Substitutions in a nanobody against a DnaA N-terminal domain-containing protein

The target was a DnaA N-terminal domain-containing protein from Bacillaceae, and the site was a mostly helical surface of mixed charged and hydrophobic side chains.

Target sequence: MSQIWTSVKERLREEMEKQSYKTWIENTLAAINEDDLIIYCDNEFQRDWLEKQYIDLIFHTVKVITGQTYEIYFEVKSKDSLIGSVDDMDTLRKKVTDLEKSMKALEERLRRLEGTGSSTH

Starting nanobody sequence: EVQLVESGGGLVQAGGSLRLSCAASGFTVSSSSMGWYRQAPGKQRVVVASILSSGTTLYPDSVKGRFTISRDNAKNTVYLQMNSLKPEDTAVYYCAKPDSSTGKYTHWGQGTQVTVSS

Backbone model:
């Protein structure tokens, strides 16, 4: 677990209503890979809620604590993903690379669809 | 088009105060997160204050208690009040607005120089 995320959570504890912090933030873990901050949630509902309702607060809090801009991602916890990725750096590196490639491909497809959507009318 | 224009920079003695202004156009400041950043020569640009659309303000420890971000919605302007200035506060100060799709800051002003003499 990142020392940065511990510091960010402490700041979020000060900024959030107490019950909201306990409900949505307290049990989260995080990992940092270069410019990416990956926040691990217990379930899909928490992941989607954090991404929708708290991404702005989290983004800015991370920035004021670290002085750096991170790409923030929310994932659902898996005991194997946290433990396994520490024990096999080559596998983790490949998964991260594949995800980045997939994200770029999806962004390209979305950009093309937005452009072609305009031209079909 | 989003435009951000900073003003209010200058030369000030250590211990002094300055108030920076960021006049915004092309969007409503109250519906967006806004930030102040600074960049010293040879260093990367770092955040010194954020104000969220909710009104929540955030500061790094290096300026907390000395700097205050605020906004005047009627003037569509964001301010940075800087008190107890130190020579290490010397930098170009930038106002920033995030892109609507990502939350990352993508619109920057031209910057205003703040120089704090010892």
């Amino acid at each position: 677990m990142s020392q940065i995320w511990t510091s960010v959570k402490e700041r979020l504890r000060e900024e959030m209503e107490k019950q909201s912090y306990k409900t949505w933030i307290e049990n989260t873990l995080a990992a940092i890979n270069e410019d990416d901050l990956i926040i691990y949630c217990d379930n899909e509902f928490q992941r989607d809620w954090l991404e929708k309702q708290y991404i702005d607060l989290i983004f800015h809090t991370v920035k004021v604590i670290t002085g750096q801009t991170y790409e923030i991602y929310f994932e659902v916890k898996s005991k194997d993903s946290l433990i396994g990725s520490v024990d096999d750096m080559d596998t983790l590196r490949k998964k991260v690379t594949d995800l980045e490639k997939s994200m770029k491909a999806l962004e390209e497809r979305l950009r093309r669809l937005e452009g072609t959507g305009s031209s079909t009318h | 088009e989003v435009q951000l224009v900073e003003s209010g920079g200058g030369l000030v003695q250590a211990g002094g105060s300055l108030r920076l202004s960021c006049a915004a156009s092309g969007f409503t400041v109250s519906s967006s997160s806004m930030g102040w950043y600074r960049q010293a020569p040879g260093k990367q640009r770092v955040v010194v204050a954020s104000i969220l659309s909710s009104g929540t303000t955030l500061y790094p420890d290096s300026v907390k208690g000395r700097f205050t971000i605020s906004r005047d919605n009627a003037k569509n302007t964001v301010y940075l009040q800087m008190n107890s200035l130190k020579p290490e506060d010397t930098a170009v100060y930038y106002c920033a607005k995030p892109d609507s799709s990502t939350g990352k800051y993508t619109h920057w002003g031209q910057g205003t120089q703040v120089t704090v003499s010892s």

The site comprised target Arg11, Glu14 and Glu15, a helical stretch from Ile55 to Val64, and the loop residue Thr69. Numbering ran sequentially along each chain, without an antibody scheme. All structures and effects on binding were computed, and none was checked by experiment. In each trial, a script made substitutions in the best binder so far, called the baseline.

Trial 1 combined p.Ser33Thr in CDR1 with p.Tyr105Leu in CDR3. Ser33 had hydrogen-bonded to target Asp56 and touched His60, while Tyr105 lay against target His60 and Lys63, hydrogen-bonding to the former. The variant ranked lower and could not be placed reliably on the target. Losing the tyrosine's ring and hydroxyl was a plausible cause, though the pairing left this open.

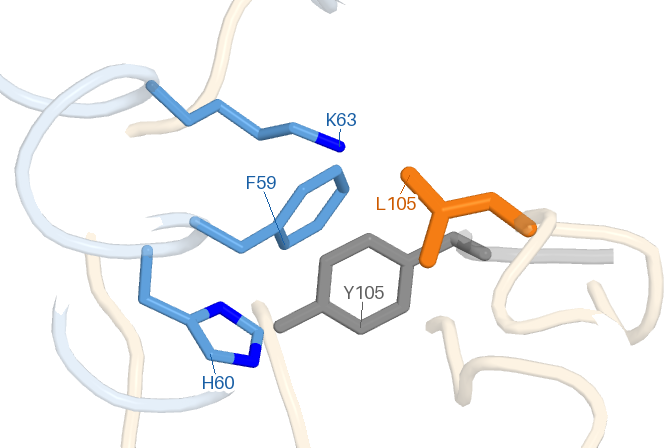
Binder p.Tyr105Leu on the earlier pose, with the old side chain gray, the new one orange, and target Phe59, His60 and Lys63 blue. These views use one predicted model apiece and draw its polar contacts as dashes; the text counts only contacts that most of the models share.

Trial 2 made p.Lys104Asp in CDR3, replacing a lysine that formed a salt bridge with target Glu71. The substitution was computed to be favorable and entered the baseline. Asp104 had no persistent partner, binder Tyr37 lost its hydrogen bond to target Lys63, and binder Ser50 eased away from target His60. These contacts did not explain the gain.

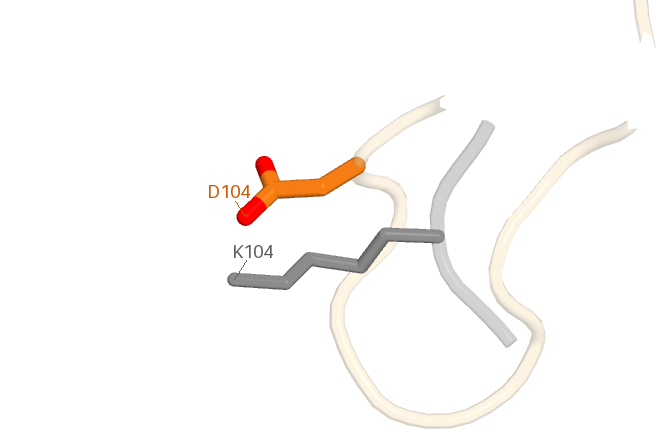
Binder p.Lys104Asp on the new pose, with no target residue near enough to draw.

Trial 3 neutralized that unpartnered aspartate with p.Asp104Asn. Predicted binding was essentially unchanged, so Asp104 stayed. Asn104 touched target Thr69 and hydrogen-bonded to Glu71. Since amide and acid performed alike, the earlier gain may have come more from removing lysine than from adding negative charge.

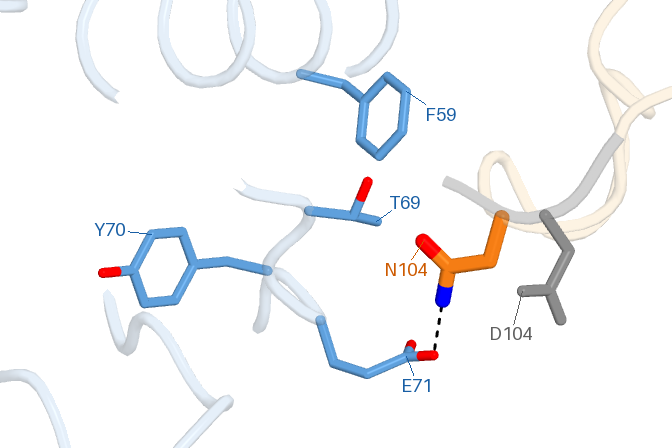
Binder p.Asp104Asn beside target Phe59, Thr69, Tyr70 and Glu71.

Trial 4 paired p.Ser100Met and p.Thr102Glu in CDR3. Ser100 had hydrogen-bonded to target Asp56 and rested on Phe59, whereas Thr102 only grazed target Phe59 and Thr69. The pair ranked level with the baseline and was not kept. Met100 lay across target Ile55, Asp56 and Phe59, Glu102 found no lasting contact, and binder Ser33 regained a hydrogen bond to target Asp56. The added contacts may simply have offset the lost hydroxyl.

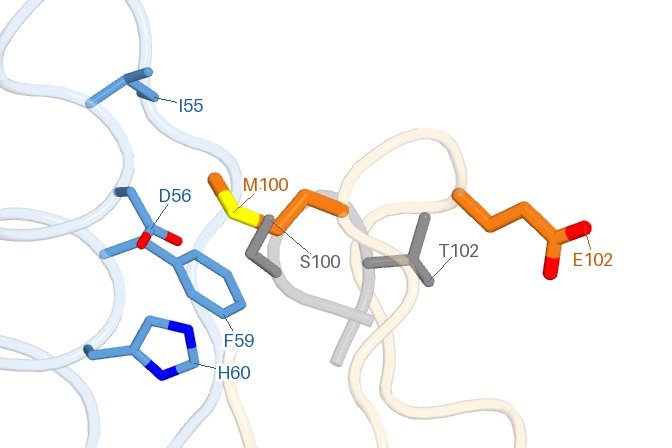
Binder p.Ser100Met and p.Thr102Glu with target Ile55, Asp56, Phe59 and His60.

Trial 5 introduced p.Ser33Asn and p.Tyr105Lys. In the baseline, Ser33 touched target His60 and Tyr105 hydrogen-bonded to target Lys63. The result was a much poorer predicted binder, with no dependable pose. A lysine near target Lys63 could have been repelled, although the asparagine may also have contributed.

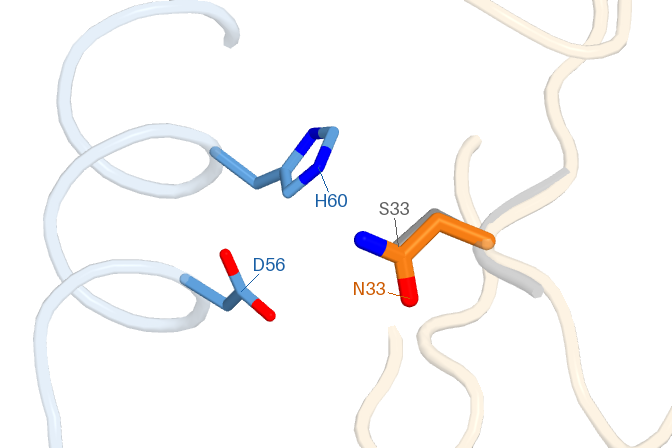
Binder p.Ser33Asn on the earlier pose, beside target Asp56 and His60.

Trial 6 made p.Tyr105Trp alone, again replacing the hydrogen-bond partner of target Lys63. This was predicted to weaken binding greatly, and the modeled complex was too uncertain to read. An aromatic ring was evidently not enough, suggesting that the position depended on tyrosine's size, its hydroxyl or both.

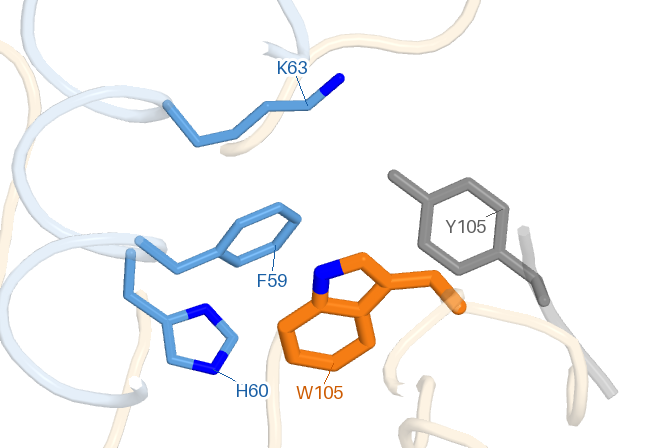
Binder p.Tyr105Trp with target Phe59, His60 and Lys63.

Trial 7 tested p.Gly103Tyr in CDR3, where glycine had only brushed target Phe59, Lys63 and Thr69. The computed effect was about neutral, and the baseline stood. Tyr103 lay against target Ile55 and Phe59 and hydrogen-bonded to Asp56. There appeared to be room for a ring, though its contacts may only have repaid the loss of glycine's flexibility.

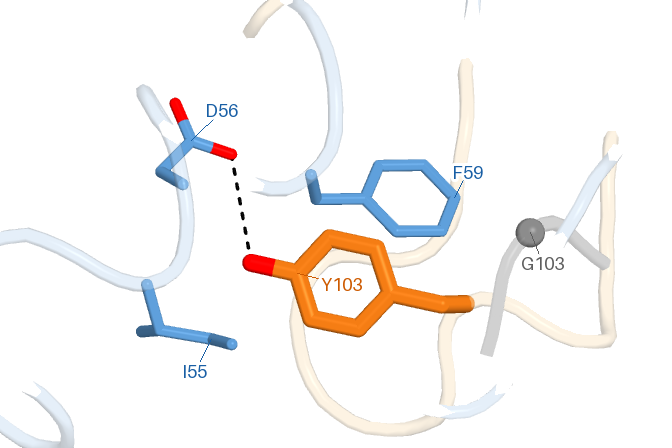
Binder p.Gly103Tyr on the new pose, with target Ile55, Asp56 and Phe59.

Trial 8 joined p.Ser50His in CDR2 to p.Asp99Trp in CDR3. The old residues had made glancing contact with target His60 and Phe59, respectively. The variant ranked far lower, and no trustworthy pose emerged. Either larger side chain might have crowded the interface or disturbed the binder's loops.

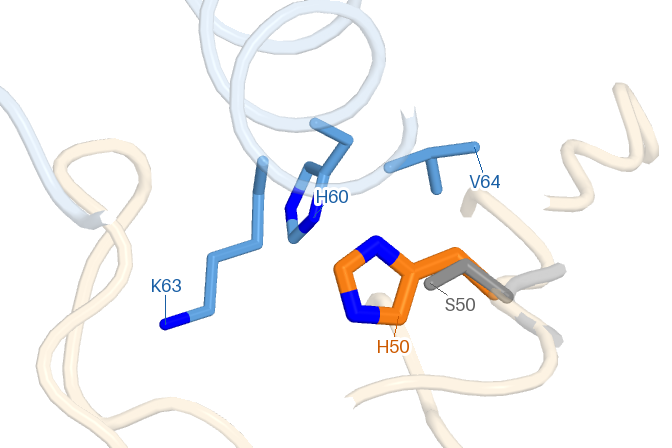
Binder p.Ser50His near target His60, Lys63 and Val64.

Trial 9 combined p.Leu58Phe in CDR2 with p.Ser100Tyr. Leu58 had nestled among target Glu15, His60 and Val64, while Ser100 engaged target Asp56 and Phe59. The pair was computed to be strongly unfavorable and left the binder's placement unresolved. A rigid ring may have fitted poorly in leucine's space, but a cost from Tyr100 could not be excluded.

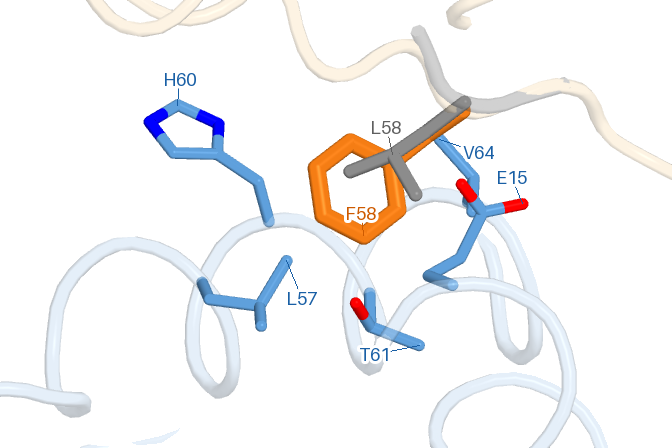
Binder p.Leu58Phe on the earlier pose, among target Glu15, Leu57, His60, Thr61 and Val64.

Trial 10 applied p.Ser100Arg to the same serine beside target Asp56 and Phe59. The ranking hardly moved, and serine was retained. Arg100 formed a salt bridge with target Asp56 and lay along Ile55 and Phe59, while binder Tyr37 recovered its hydrogen bond to target Lys63. The costs of ordering and desolvating a long, charged side chain may have canceled these gains.

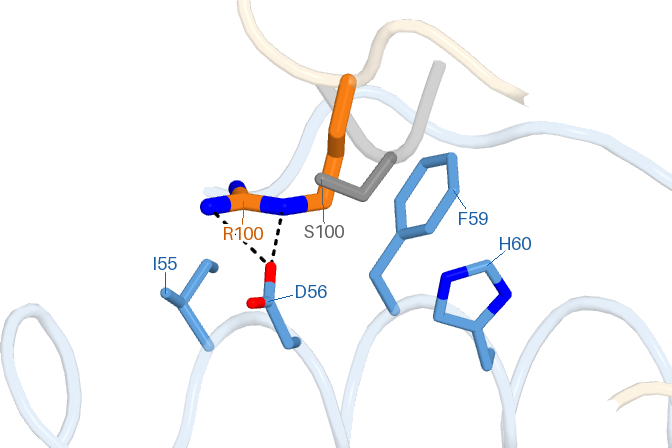
Binder p.Ser100Arg with target Ile55, Asp56, Phe59 and His60.

Trial 11 brought together p.Ser33Thr and p.Gly103His. Ser33 had rested on target His60, and Gly103 had skimmed target Phe59, Lys63 and Thr69. The pair was predicted to strengthen binding and became the baseline. Thr33 kept the His60 contact and hydrogen-bonded to target Asp56. His103 covered target Ile55 and Phe59, hydrogen-bonded to Asp56 and made a backbone hydrogen bond with His60. Binder Asp104 and Tyr105 also settled against target Phe59 and His60, respectively. Side chains able both to pack and to donate hydrogen bonds seemed suited to an acid flanked by hydrophobic residues, although neither substitution could be credited alone. The result also pointed toward Leu105 as the liability in trial 1.

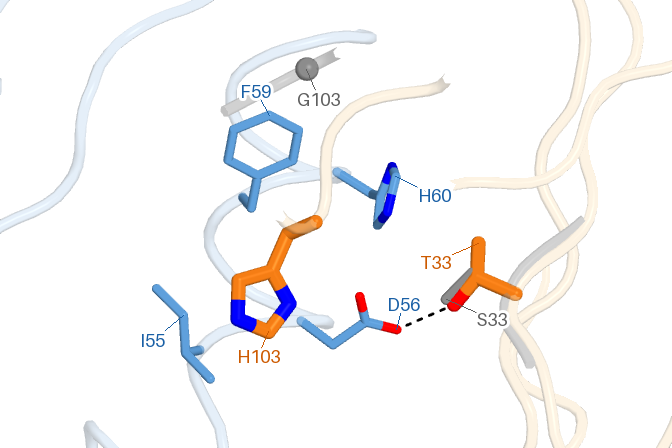
Binder p.Gly103His and p.Ser33Thr with target Ile55, Asp56, Phe59 and His60.

Trial 12 made p.Thr33Asn and p.His103Trp, replacing both of those hydrogen-bond partners of target Asp56. The variant was a poorer predicted binder. Asn33 hydrogen-bonded to target His60 instead, and Trp103 kept only the packing against target Ile55 and Phe59. Binder Tyr105 lost its packing against target Lys63, while binder Tyr37 and Asp104 gained contacts. Giving up the bonds to Asp56 was a likely cost.

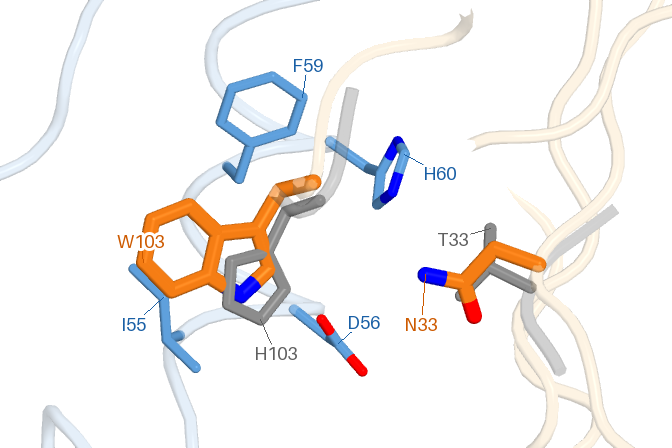
Binder p.His103Trp and p.Thr33Asn with target Ile55, Asp56, Phe59 and His60.

Trial 13 paired p.Pro98Ala and p.Ser100Pro in CDR3. Neither old residue held a persistent target contact in this baseline. The variant ranked far higher, and both substitutions were carried forward. Ala98 only grazed target His60 and Pro100 had no regular partner, but binder His103 now also pressed against target Asp56. Direct contacts explained little of so large a gain. Moving the proline may have favored a loop shape that presented neighboring residues better.

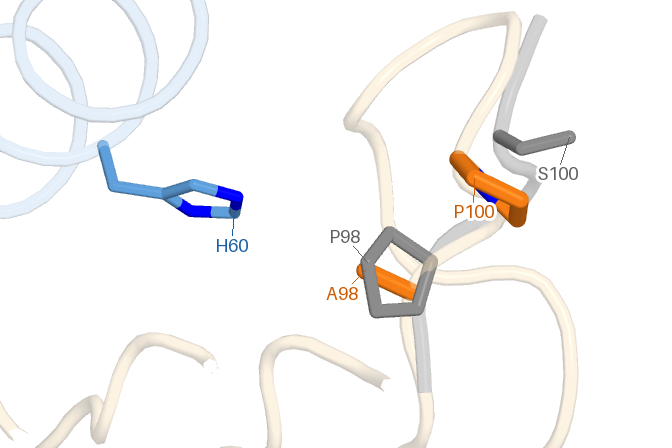
Binder p.Pro98Ala and p.Ser100Pro with target His60.

Trial 14 tested p.Thr33Asn with p.Tyr105Lys. Thr33 had engaged target Asp56 and His60, and Tyr105 had leaned on target His60 and Lys63. Binding was predicted to weaken sharply. Asn33 preserved threonine's contacts, but Lys105 made no lasting ones. Binder His103 lost its hold on target Ile55 and Asp56, while binder Tyr37 and Pro100 gained packing. This suggested that the tyrosine helped seat CDR3, though its effect was not isolated.

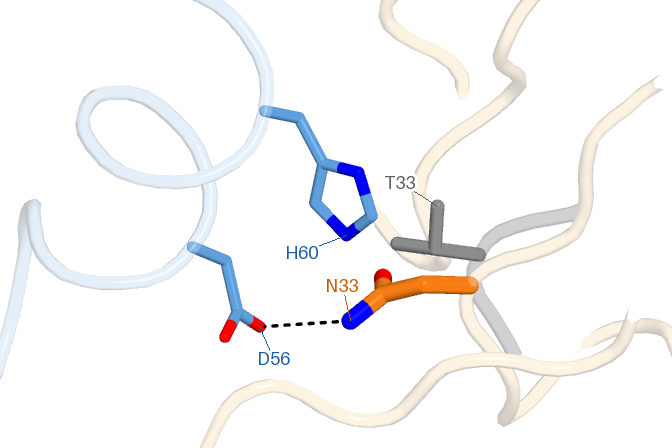
Binder p.Thr33Asn beside target Asp56 and His60.

Trial 15 placed p.Leu52Phe and p.Tyr59Arg in CDR2. Leu52 had touched target Leu57 and His60, and Tyr59 had made a backbone hydrogen bond to target Arg11. The pair was computed to be unfavorable. Arg59 kept that bond and Phe52 additionally reached target Asp56, but the pose shifted. Binder Thr56 met target Met16 and Leu57, binder Thr33 moved off target His60 toward Asp56, and binder Val47 left target Lys63 and Val64. The bulkier ring, or a positive charge near Arg11, may have displaced the binder.

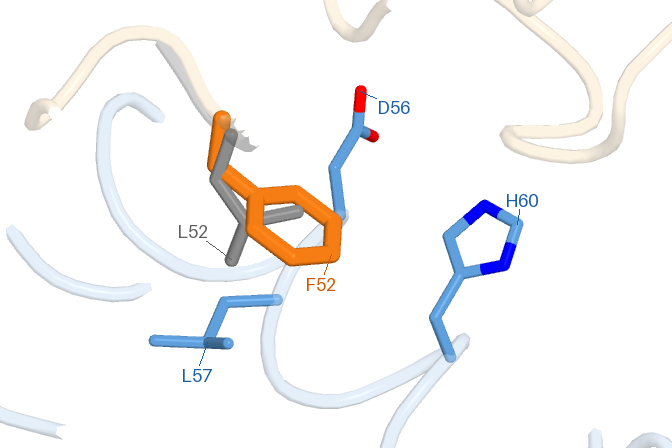
Binder p.Leu52Phe on the new pose, with target Asp56, Leu57 and His60.

Trial 16 combined p.Tyr59Asp and p.Tyr105Arg, changing the tyrosine whose backbone bonded to target Arg11 and the one lying on target His60 and Lys63. The design ranked much lower. Asp59 retained the backbone bond, but Arg105 put positive charge near target Lys63, and binder Lys64 lost a salt bridge with target Glu14. Repulsion and lost aromatic packing were plausible causes, with Asp59's share unknown.

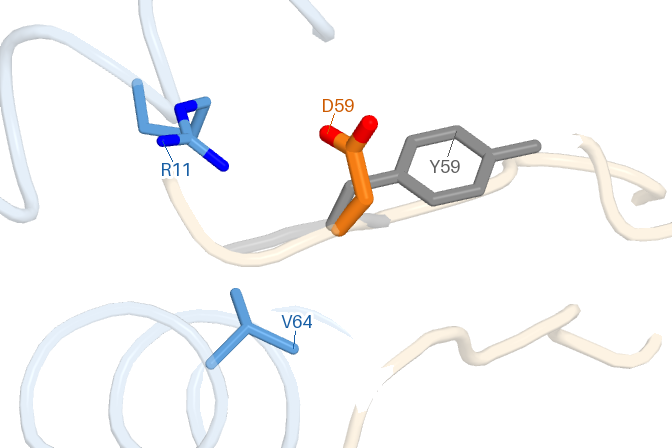
Binder p.Tyr59Asp with target Arg11 and Val64.

The best design overall came from trial 13. It carried p.Ser33Thr, p.Pro98Ala, p.Ser100Pro, p.Gly103His and p.Lys104Asp, ranked far higher than the start, and had a confidently modeled interface.

Final sequence: EVQLVESGGGLVQAGGSLRLSCAASGFTVSSSTMGWYRQAPGKQRVVVASILSSGTTLYPDSVKGRFTISRDNAKNTVYLQMNSLKPEDTAVYYCAKADPSTHDYTHWGQGTQVTVSS

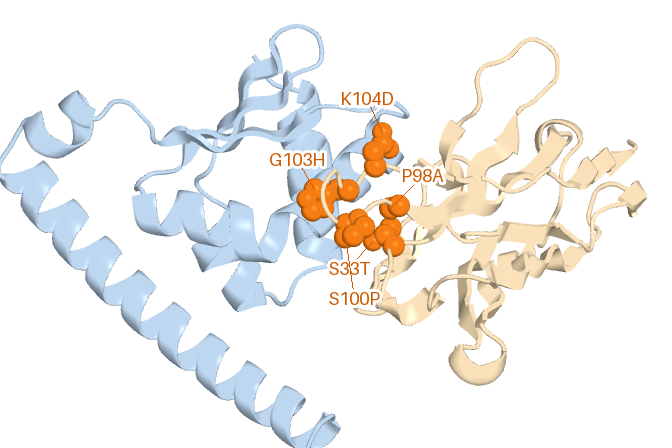
The whole final complex, with the target pale blue, the binder pale orange and the side chains that differ from the start as orange spheres.

The predictions favored a binder that surrounded target His60 and offered hydrogen bonds to target Asp56. Binder Thr33 and His103, a small hydroxyl-bearing residue and a compact polar ring, did both, and His103 also covered target Ile55 and Phe59. Aliphatic binder residues supplied further packing, with Leu52 on target Leu57 and His60, and Leu58 joining framework Val47 and Pro60 around target Val64. Tyrosine was preferred at binder position 105, against target His60 and Lys63. Position 104 favored aspartate over lysine, with asparagine comparable when tried. In the final model, binder Asp104, Asp61 and Lys64 formed salt bridges with target Lys63, Arg11 and Glu14, respectively. Binder Ala98 and Pro100 were favored together, probably for loop shape.

The predictions disfavored every design that replaced binder Tyr105, although only tryptophan was tested alone. They also argued, through paired substitutions only, against Asn33, charged residues at 59, tryptophan in place of His103, and new rings at 50, 52, 58 or 99. Extra contacts from binder Met100, Arg100 or Tyr103 brought no predicted gain, so simply touching more of this target was not enough.